User: The target is a DUF306 domain-containing protein from a Gammaproteobacteria bacterium.

Target sequence: MIRYFCFSLLLFFCLNINASSLSNKSIICSTNKFTVKGGFVFTSDNTLDRYNILLNLDTGKQYIKKSSHCYTLINNEYAITEKSIDKGCGKPNSYIDSNSLEYMMLFDEYMLSANCSLFDGDLIEAINNSLIK

Starting nanobody, numbered sequentially: QVQLQESGGGLVQAGGSLRLSCAASAAIDSNVIVGWYRQAPGKERAAAAAAGGGGSTYAADSVKGRFTISRDNAKNTVYLQMNSLKPEDTAVYYCAAQPEGGLGLEYWGQGTQVTVSS

Structure prediction before any mutation:
């Protein structure tokens, strides 16, 4: 009786520890003290959309680039693949700490970082309002 | 972390010239866009000039023909040559670098003041 109860509790507990807590949520990311630098929309338990801010050298204006990637939760970090979904995902090259939401990207021996926070609203509109026009 | 350090700002009379330098603590390769942004008092920050690693450059219409951006990748340094300076060019000038592949995060310098007196 107690063994079956503990086993059932452990099964329910294991099922309840699913790492899907950010699914359908957005985070907005910034560096230094001034500006939004992009963000993420967690589209499922293992996929997300990444929103980068790039400079168009023909116009001098910033624009948003969207790409869809795989991710997994590894060692309390969301490990995000370098390659997009349409290119087979591949190995991770960037990470979001699941507690602090600090973003880190590995680029050779350099690390790019940003501070992210949960965002409630239209992420694309918020990023667009921060662009240098 | 890559750090950017601007130098070469100061006070200059209209019609004069300045050369801004931006030293990077790490290699600037073909996958890094480097640019100069400026913010005049009471205005929003705007791109003045930018360069890609493949030789593509940008200059805002207001500075075209007067400002020239160049890169010395051996020194990890980007230059902004500013000629025929006008009082309207008075601003804080920021160097920024945008590596490909991440969030598009720009590394920013602390800025250098350029003041053009009439």
């Amino acid at each position: 009786m107690i063994r079956y109860f503990c086993f059932s509790l452990l099964l329910f507990f294991c099922l309840n520890i699913n790492a899907s807590s950010l699914s359908n949520k957005s985070i907005i990311c910034s560096t230094n003290k001034f500006t939004v630098k992009g963000g993420f929309v967690f589209t499922s338990d293992n996929t997300l959309d990444r929103y980068n801010i790039l400079l168009n050298l023909d116009t001098g204006k910033q624009y948003i680039k969207k790409s869809s990637h795989c991710y997994t939760l590894i060692n309390n970090e969301y490990a995000i693949t370098e390659k997009s979904i349409d290119k087979g995902c591949g190995k991770p090259n960037s990470y979001i700490d699941s507690n602090s939401l600090e973003y880190m990207m590995l680029f050779d021996e350099y690390m790019l970082s940003a501070n992210c926070s949960l965002f409630d609203g239209d992420l694309i509109e918020a990023i667009n309002n921060s662009l240098i026009k | 972390q890559v750090q950017l350090q601007e130098s070469g700002g100061g006070l200059v009379q209209a019609g004069g010239s300045l050369r801004l330098s931006c030293a990077a603590s790490a290699a600037i390769d073909s996958n890094v866009i480097v640019g100069w942004y400026r913010q005049a008092p009471g205005k929003e920050r705007a791109a003045a000039a930018a360069a890609g690693g493949g030789g593509s450059t940008y200059a805002a219409d207001s500075v075209k023909g007067r400002f020239t951006i160049s890169r010395d990748n051996a020194k990890n340094t980007v230059y902004l040559q500013m000629n025929s300076l006008k009082p309207e060019d008075t601003a804080v000038y920021y160097c920024a670098a945008q590596p490909e592949g991440g969030l598009g995060l720009e590394y920013w310098g602390q800025g250098t003041q350029v003041t053009v007196s009439s």

Advisor: All structures and binding outcomes discussed here are computational predictions, not measurements.

User: What do Thr57Leu in the nanobody's CDR2 and Gly104Ser, Leu105Arg and Tyr107Thr in CDR3 do together?

Advisor: They are predicted to destabilize the complex, so the starting design remains the baseline. Binder Leu105 originally lies against target Thr31, Lys37 and Leu112 through Ala114, and binder Tyr107 also meets Leu112. The variant cannot be placed reliably. Arginine may be repelled by Lys37, but no single mutation can be blamed.

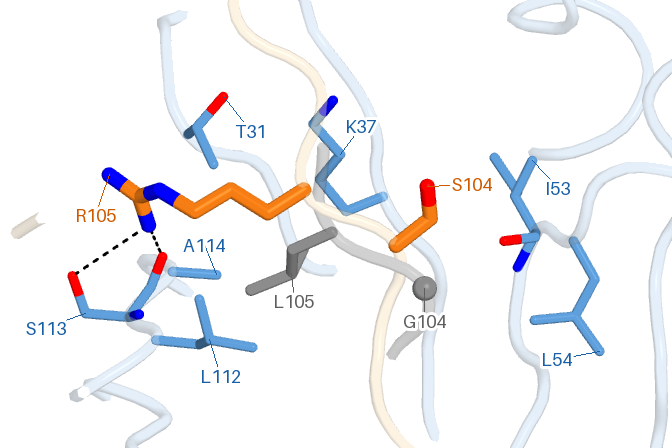
Leu105Arg and Gly104Ser near target Thr31, Lys37 and Leu112, with old side chains gray, new ones orange and target residues blue. Each close-up shows one of several predicted models, with close polar atoms joined by dashes; the discussion ignores those that don't recur across predictions.

User: What about Tyr58Leu in CDR2 with Leu103Lys in CDR3?

Advisor: The pair is predicted to be harmful and is dropped. In the baseline, binder Tyr58 rests on target Leu57, Thr59 and Gly60, while binder Leu103 nestles among target Cys29, Phe40, Arg50 and Tyr103. The new arrangement is uncertain, though lysine plausibly fits poorly in a largely nonpolar site beside an arginine.

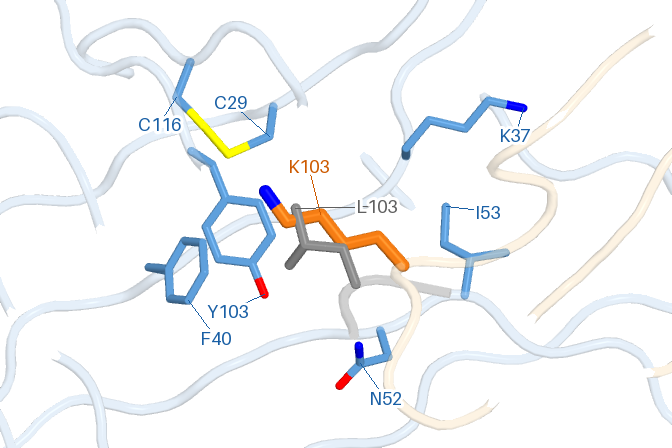
Leu103Lys overlaid on the earlier pose, with target Cys29, Phe40 and Tyr103.

User: How do Gly52Ile and Ser56Val in CDR2 fare with Leu103Pro and Gly104Thr?

Advisor: This set is predicted to destabilize the complex, leaving the baseline unchanged. Binder Gly52 and Ser56 only graze target Leu57, and binder Gly104 skims target Asn52 and Ile53. No dependable structure emerges for the variant. Proline lacks leucine's reach and backbone NH, which may matter, although its effect is not isolated.

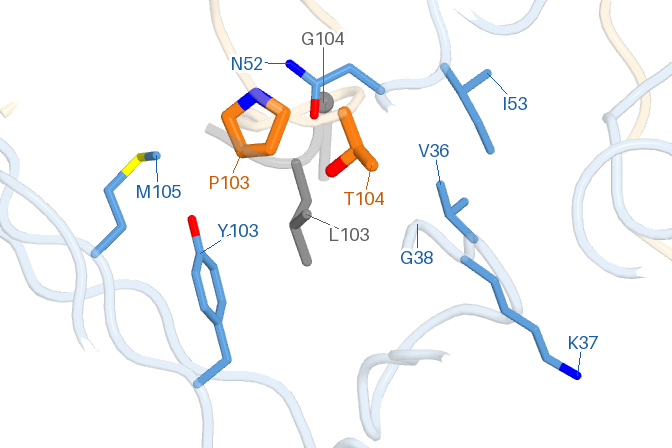
Leu103Pro and Gly104Thr with target Asn52, Ile53 and Tyr103.

User: And Asp29Ile in CDR1 with Gly101Val in CDR3?

Advisor: These are predicted to stabilize the complex, and both enter the baseline. Binder Val101 gains nonpolar contact with target Met105 and Phe107. The backbone hydrogen bond to target Arg50 passes from binder position 101 to Gly102, while binder Leu103 loses its bond to target Asn52. Binder Asp29 brushes Phe107, but Ile29 has no consistent partner, so valine seems the likelier contributor, though neither is tested alone.

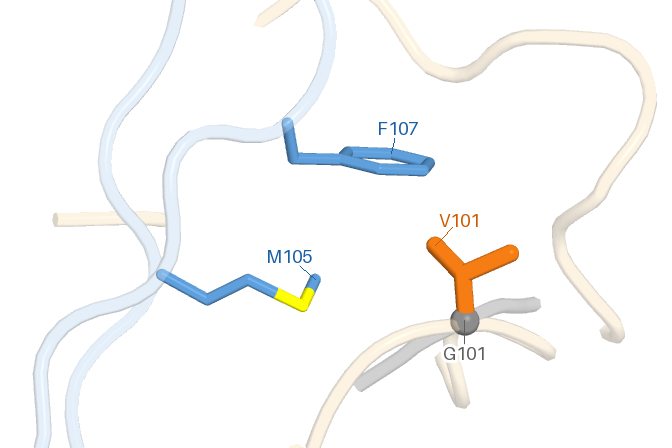
Gly101Val beside target Met105 and Phe107.

User: What does Tyr107Lys in CDR3 do?

Advisor: It is predicted to be very harmful and is discarded. Binder Tyr107 lies against target Thr31, Leu112 and Ser113 and hydrogen-bonds to the Ser113 backbone. With lysine, the nanobody has no clear placement. A flexible, charged chain probably cannot replace the ring and its hydroxyl.

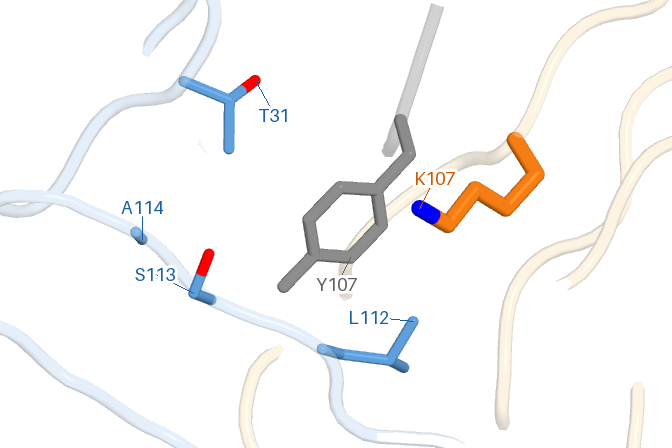
Tyr107Lys with target Thr31, Leu112 and Ser113.

User: How about the neighboring mutation, Glu106Gln?

Advisor: This one is predicted to be helpful and is carried forward. Binder residue 106 keeps its backbone hydrogen bond to target Thr31 but loses a bond to target Gln62. Binder Leu103 gains a backbone pairing with target Ile53, while binder Gln98 lets go of target Leu54 and Leu55. Removing the charge may let the loop settle differently, but these mixed changes do not clearly explain the gain.

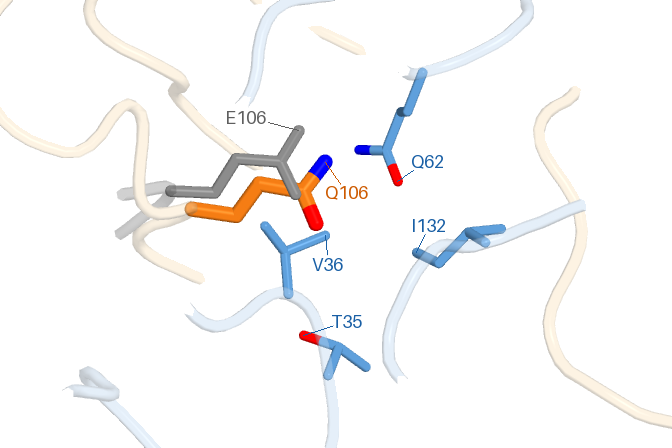
Glu106Gln with target Thr35, Val36 and Gln62.

User: What happens with Tyr107Phe?

Advisor: It is predicted to destabilize the complex greatly, so tyrosine stays. Phenylalanine still touches target Leu112 but loses target Thr31 and the hydrogen bond to the Ser113 backbone. Binder Leu103 also loses its pairing with target Ile53. Since only a hydroxyl is removed, that group appears to help position the whole loop.

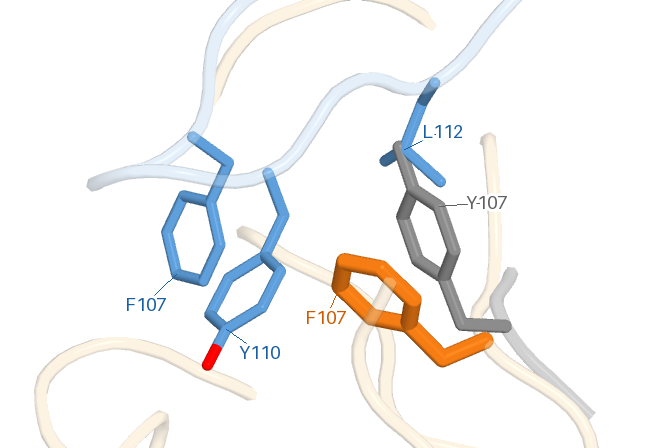
Tyr107Phe, with the old binder overlaid on the new pose, near target Phe107, Tyr110 and Leu112.

User: And Gly52Phe in CDR2?

Advisor: The mutation is predicted to be harmful and is not kept. The ring rests on target Leu57, which glycine hardly reaches, and binder Ile28 and Tyr58 gain contact with target Tyr110 and Asp58, respectively. These added contacts do not explain the result.

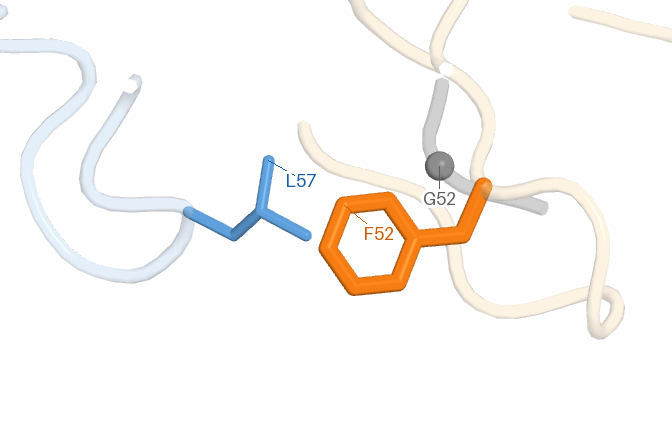
Gly52Phe beside target Leu57.

User: What comes of Val101Phe in CDR3?

Advisor: It is predicted to stabilize the complex and joins the baseline. Binder Phe101 retains target Met105 and Phe107 and also reaches Leu112, suggesting that the larger ring covers this hydrophobic patch better. Elsewhere, binder Val2 gains target Tyr110 and binder Leu105 gains target Val36, while binder Ile28 and Val32 leave Phe107.

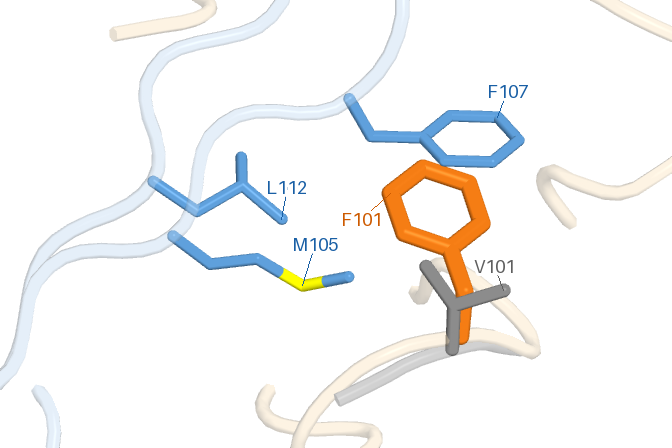
Val101Phe with target Met105, Phe107 and Leu112.

User: What about Gly102Ala, one residue along?

Advisor: Alanine is predicted to be very harmful, so glycine remains. Binder Gly102 has only glancing contact with target Arg50, Asn52, Tyr103 and Met105, yet adding a methyl group leaves no trustworthy bound structure. The loop may need glycine's backbone flexibility, or there may be no room for a side chain.

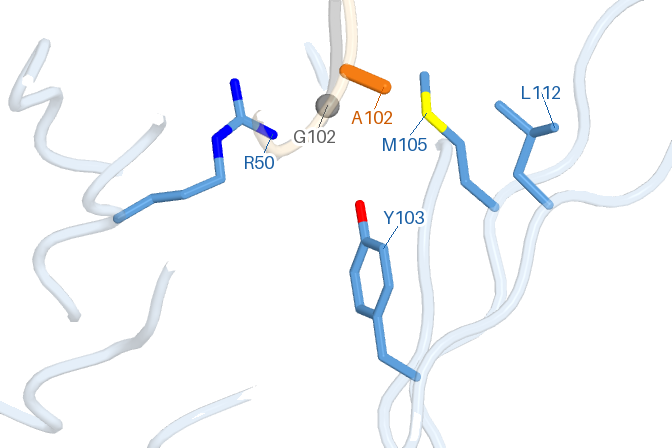
Gly102Ala among target Arg50, Tyr103 and Met105.

User: How does a round combining Ala27Asn and Ile28Leu in CDR1 with Ala50Tyr and Thr57Ser in CDR2 go?

Advisor: The combination is predicted to be helpful, and all four are adopted. Binder Asn27 keeps a backbone hydrogen bond to target Tyr110 and adds hydrogen bonding and close contact with target Glu109. Binder Tyr50 spreads over target Leu55, Leu57 and Gly60, where alanine scarcely reaches. Binder positions 28 and 57 stay peripheral. The new contacts point to Asn27 and Tyr50, but the credit cannot be divided.

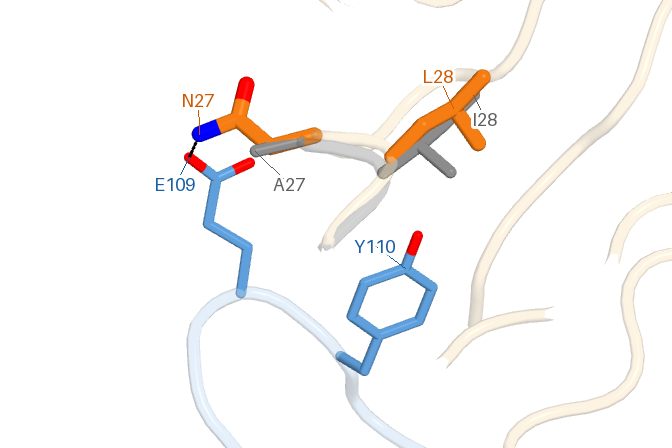
Ala27Asn and Ile28Leu beside target Glu109 and Tyr110.

User: What does Gln98Tyr in CDR3 do?

Advisor: It is predicted to destabilize the complex severely and is rejected. Tyrosine preserves the hydrogen bond to target Gln62 and adds contact with target Ile53, Leu54 and Leu55. However, binder Gln106 and Trp108 lose their hydrogen bonds to target Thr35, and Gln106 leaves target Val36. The bulky ring may gain its local fit by displacing another part of the interface.

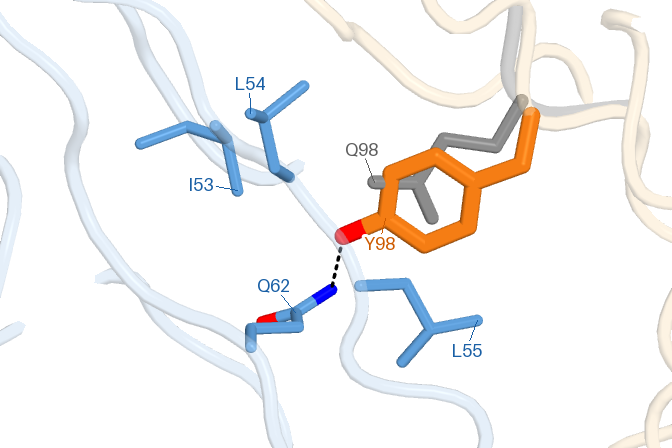
Gln98Tyr with target Ile53, Leu54, Leu55 and Gln62.

User: And Tyr58Asp in CDR2?

Advisor: This is predicted to be highly harmful, and the baseline stands. Binder Tyr58 covers the target loop at Leu57, Thr59 and Gly60, whereas the aspartate variant cannot be positioned with confidence. A short, charged side chain probably makes a poor substitute for that broad aromatic surface.

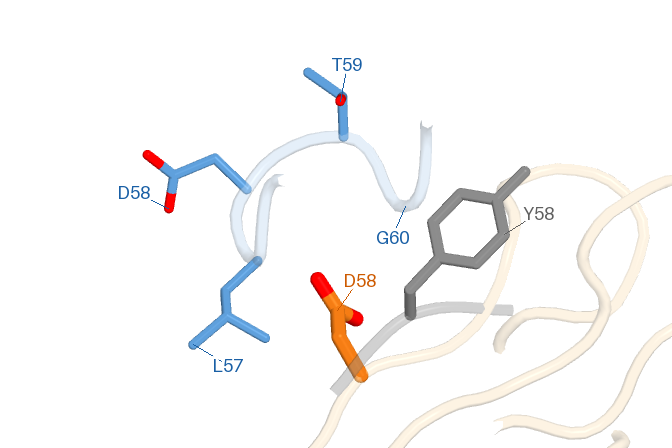
Tyr58Asp beside target Leu57, Asp58, Thr59 and Gly60.

User: What about Ser56Ala with Leu103Thr?

Advisor: Together they are predicted to destabilize the complex strongly, so neither is retained. In the baseline, binder Ser56 now leans on target Leu57, and binder Leu103 still occupies the site around target Cys29 and Phe40. The variant's contacts are unresolved. Threonine may be too short and polar for that site, though Ser56Ala could contribute.

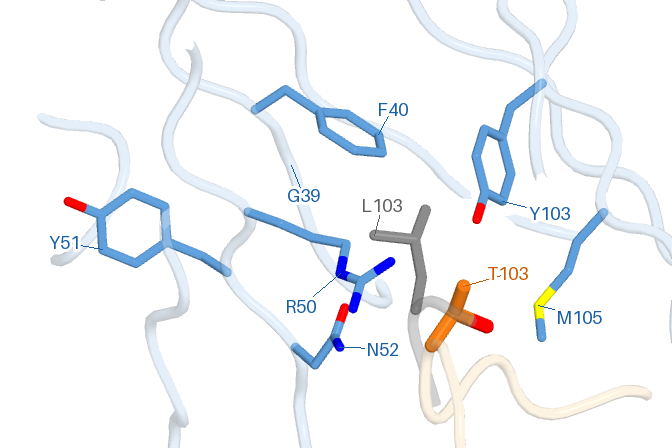
Leu103Thr with target Phe40, Arg50 and Tyr103.

User: How do Ala26Val in CDR1, Ser56Tyr, Tyr58Val and Gly102Met fare?

Advisor: They are predicted to be very harmful and are set aside. Binder Ala26 normally touches target Tyr110, and binder Ser56 and Tyr58 meet target Leu57, but the variant has no reliable arrangement. Losing binder Gly102 or Tyr58 is unfavorable in earlier single mutations, so either could be responsible.

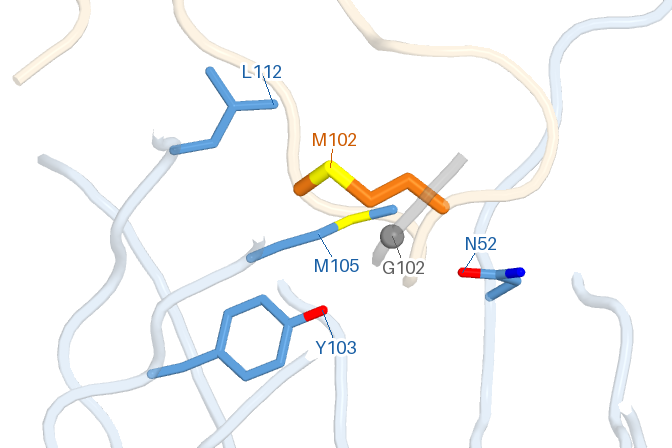
Gly102Met near target Asn52, Tyr103 and Met105.

User: What happens with Phe101Leu?

Advisor: Leucine is predicted to destabilize the complex markedly, so phenylalanine stays. Binder Phe101 spans target Met105, Phe107, Tyr110 and Leu112, while leucine reaches only Met105 and Phe107. Hydrogen bonds also rearrange elsewhere, with binder Gln1 losing target Ser113. The patch seems to need the ring's breadth as well as its hydrophobicity.

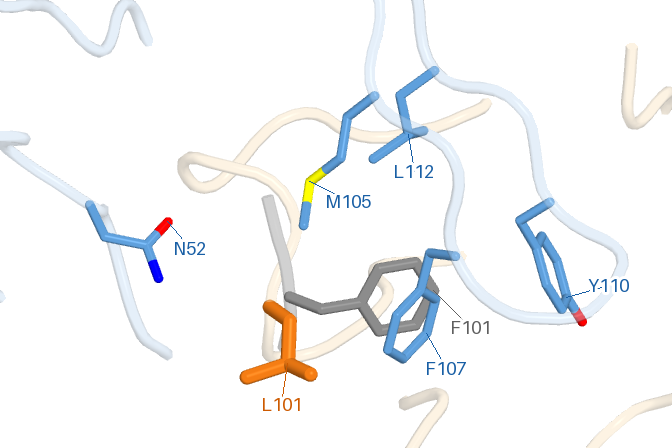
Phe101Leu with target Met105, Phe107, Tyr110 and Leu112.

User: And Leu103Phe with Gln106Tyr?

Advisor: The pair is predicted to be severely harmful and is dropped. Baseline Gln106 hydrogen-bonds to target Thr31 and Thr35 and touches Val36, while binder Leu103 sits against target Phe40. The variant yields no convincing placement. Either ring might crowd its site, but this round cannot tell which.

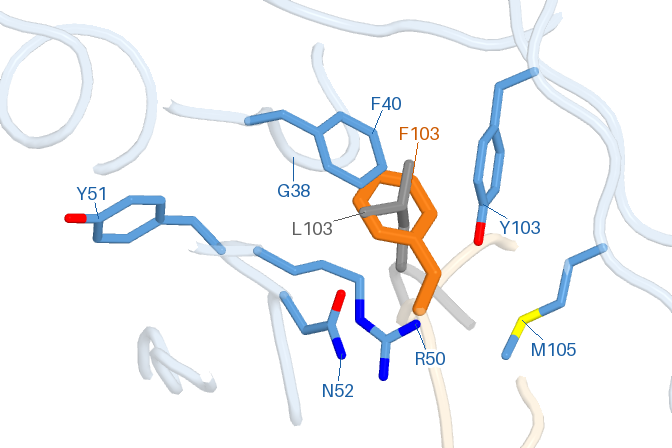
Leu103Phe among target Phe40, Arg50 and Tyr103.

User: Which design comes out best, and what does this target want from a binder?

Advisor: The best carries Ala27Asn, Ile28Leu, Asp29Ile, Ala50Tyr, Thr57Ser, Gly101Phe and Glu106Gln. It is predicted to form a far more stable complex than the start, with a confidently modelled interface.

Its sequence: QVQLQESGGGLVQAGGSLRLSCAASANLISNVIVGWYRQAPGKERAAAAYAGGGGSSYAADSVKGRFTISRDNAKNTVYLQMNSLKPEDTAVYYCAAQPEFGLGLQYWGQGTQVTVSS

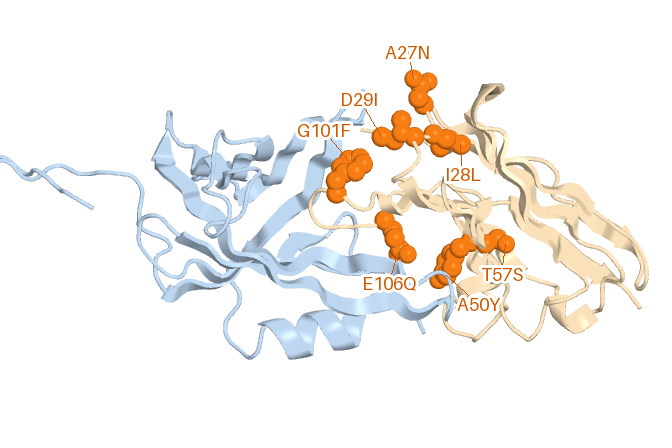
The whole final complex, with the target pale blue, the binder pale orange and side chains that differ from the start as orange spheres.

The predictions favor an interface centered on CDR3. They prefer binder Phe101 across the target's hydrophobic patch around Met105 and Phe107, glycine at 102, neutral glutamine over glutamate at 106, and tyrosine at 107, with its hydroxyl available to the target's Ser113 backbone. Leucine appears suited to binder positions 103 and 105, although both are only changed alongside other residues.

In CDR2, the predictions favor Tyr58 against the target's Leu57 loop. Binder Tyr50 nearby and Asn27 beside target Glu109 are supported as part of a group. The changes to avoid are charged replacements for binder Tyr58 or Tyr107, a side chain at 102, and large rings at 52 or 98, where extra contacts come with a less stable predicted complex.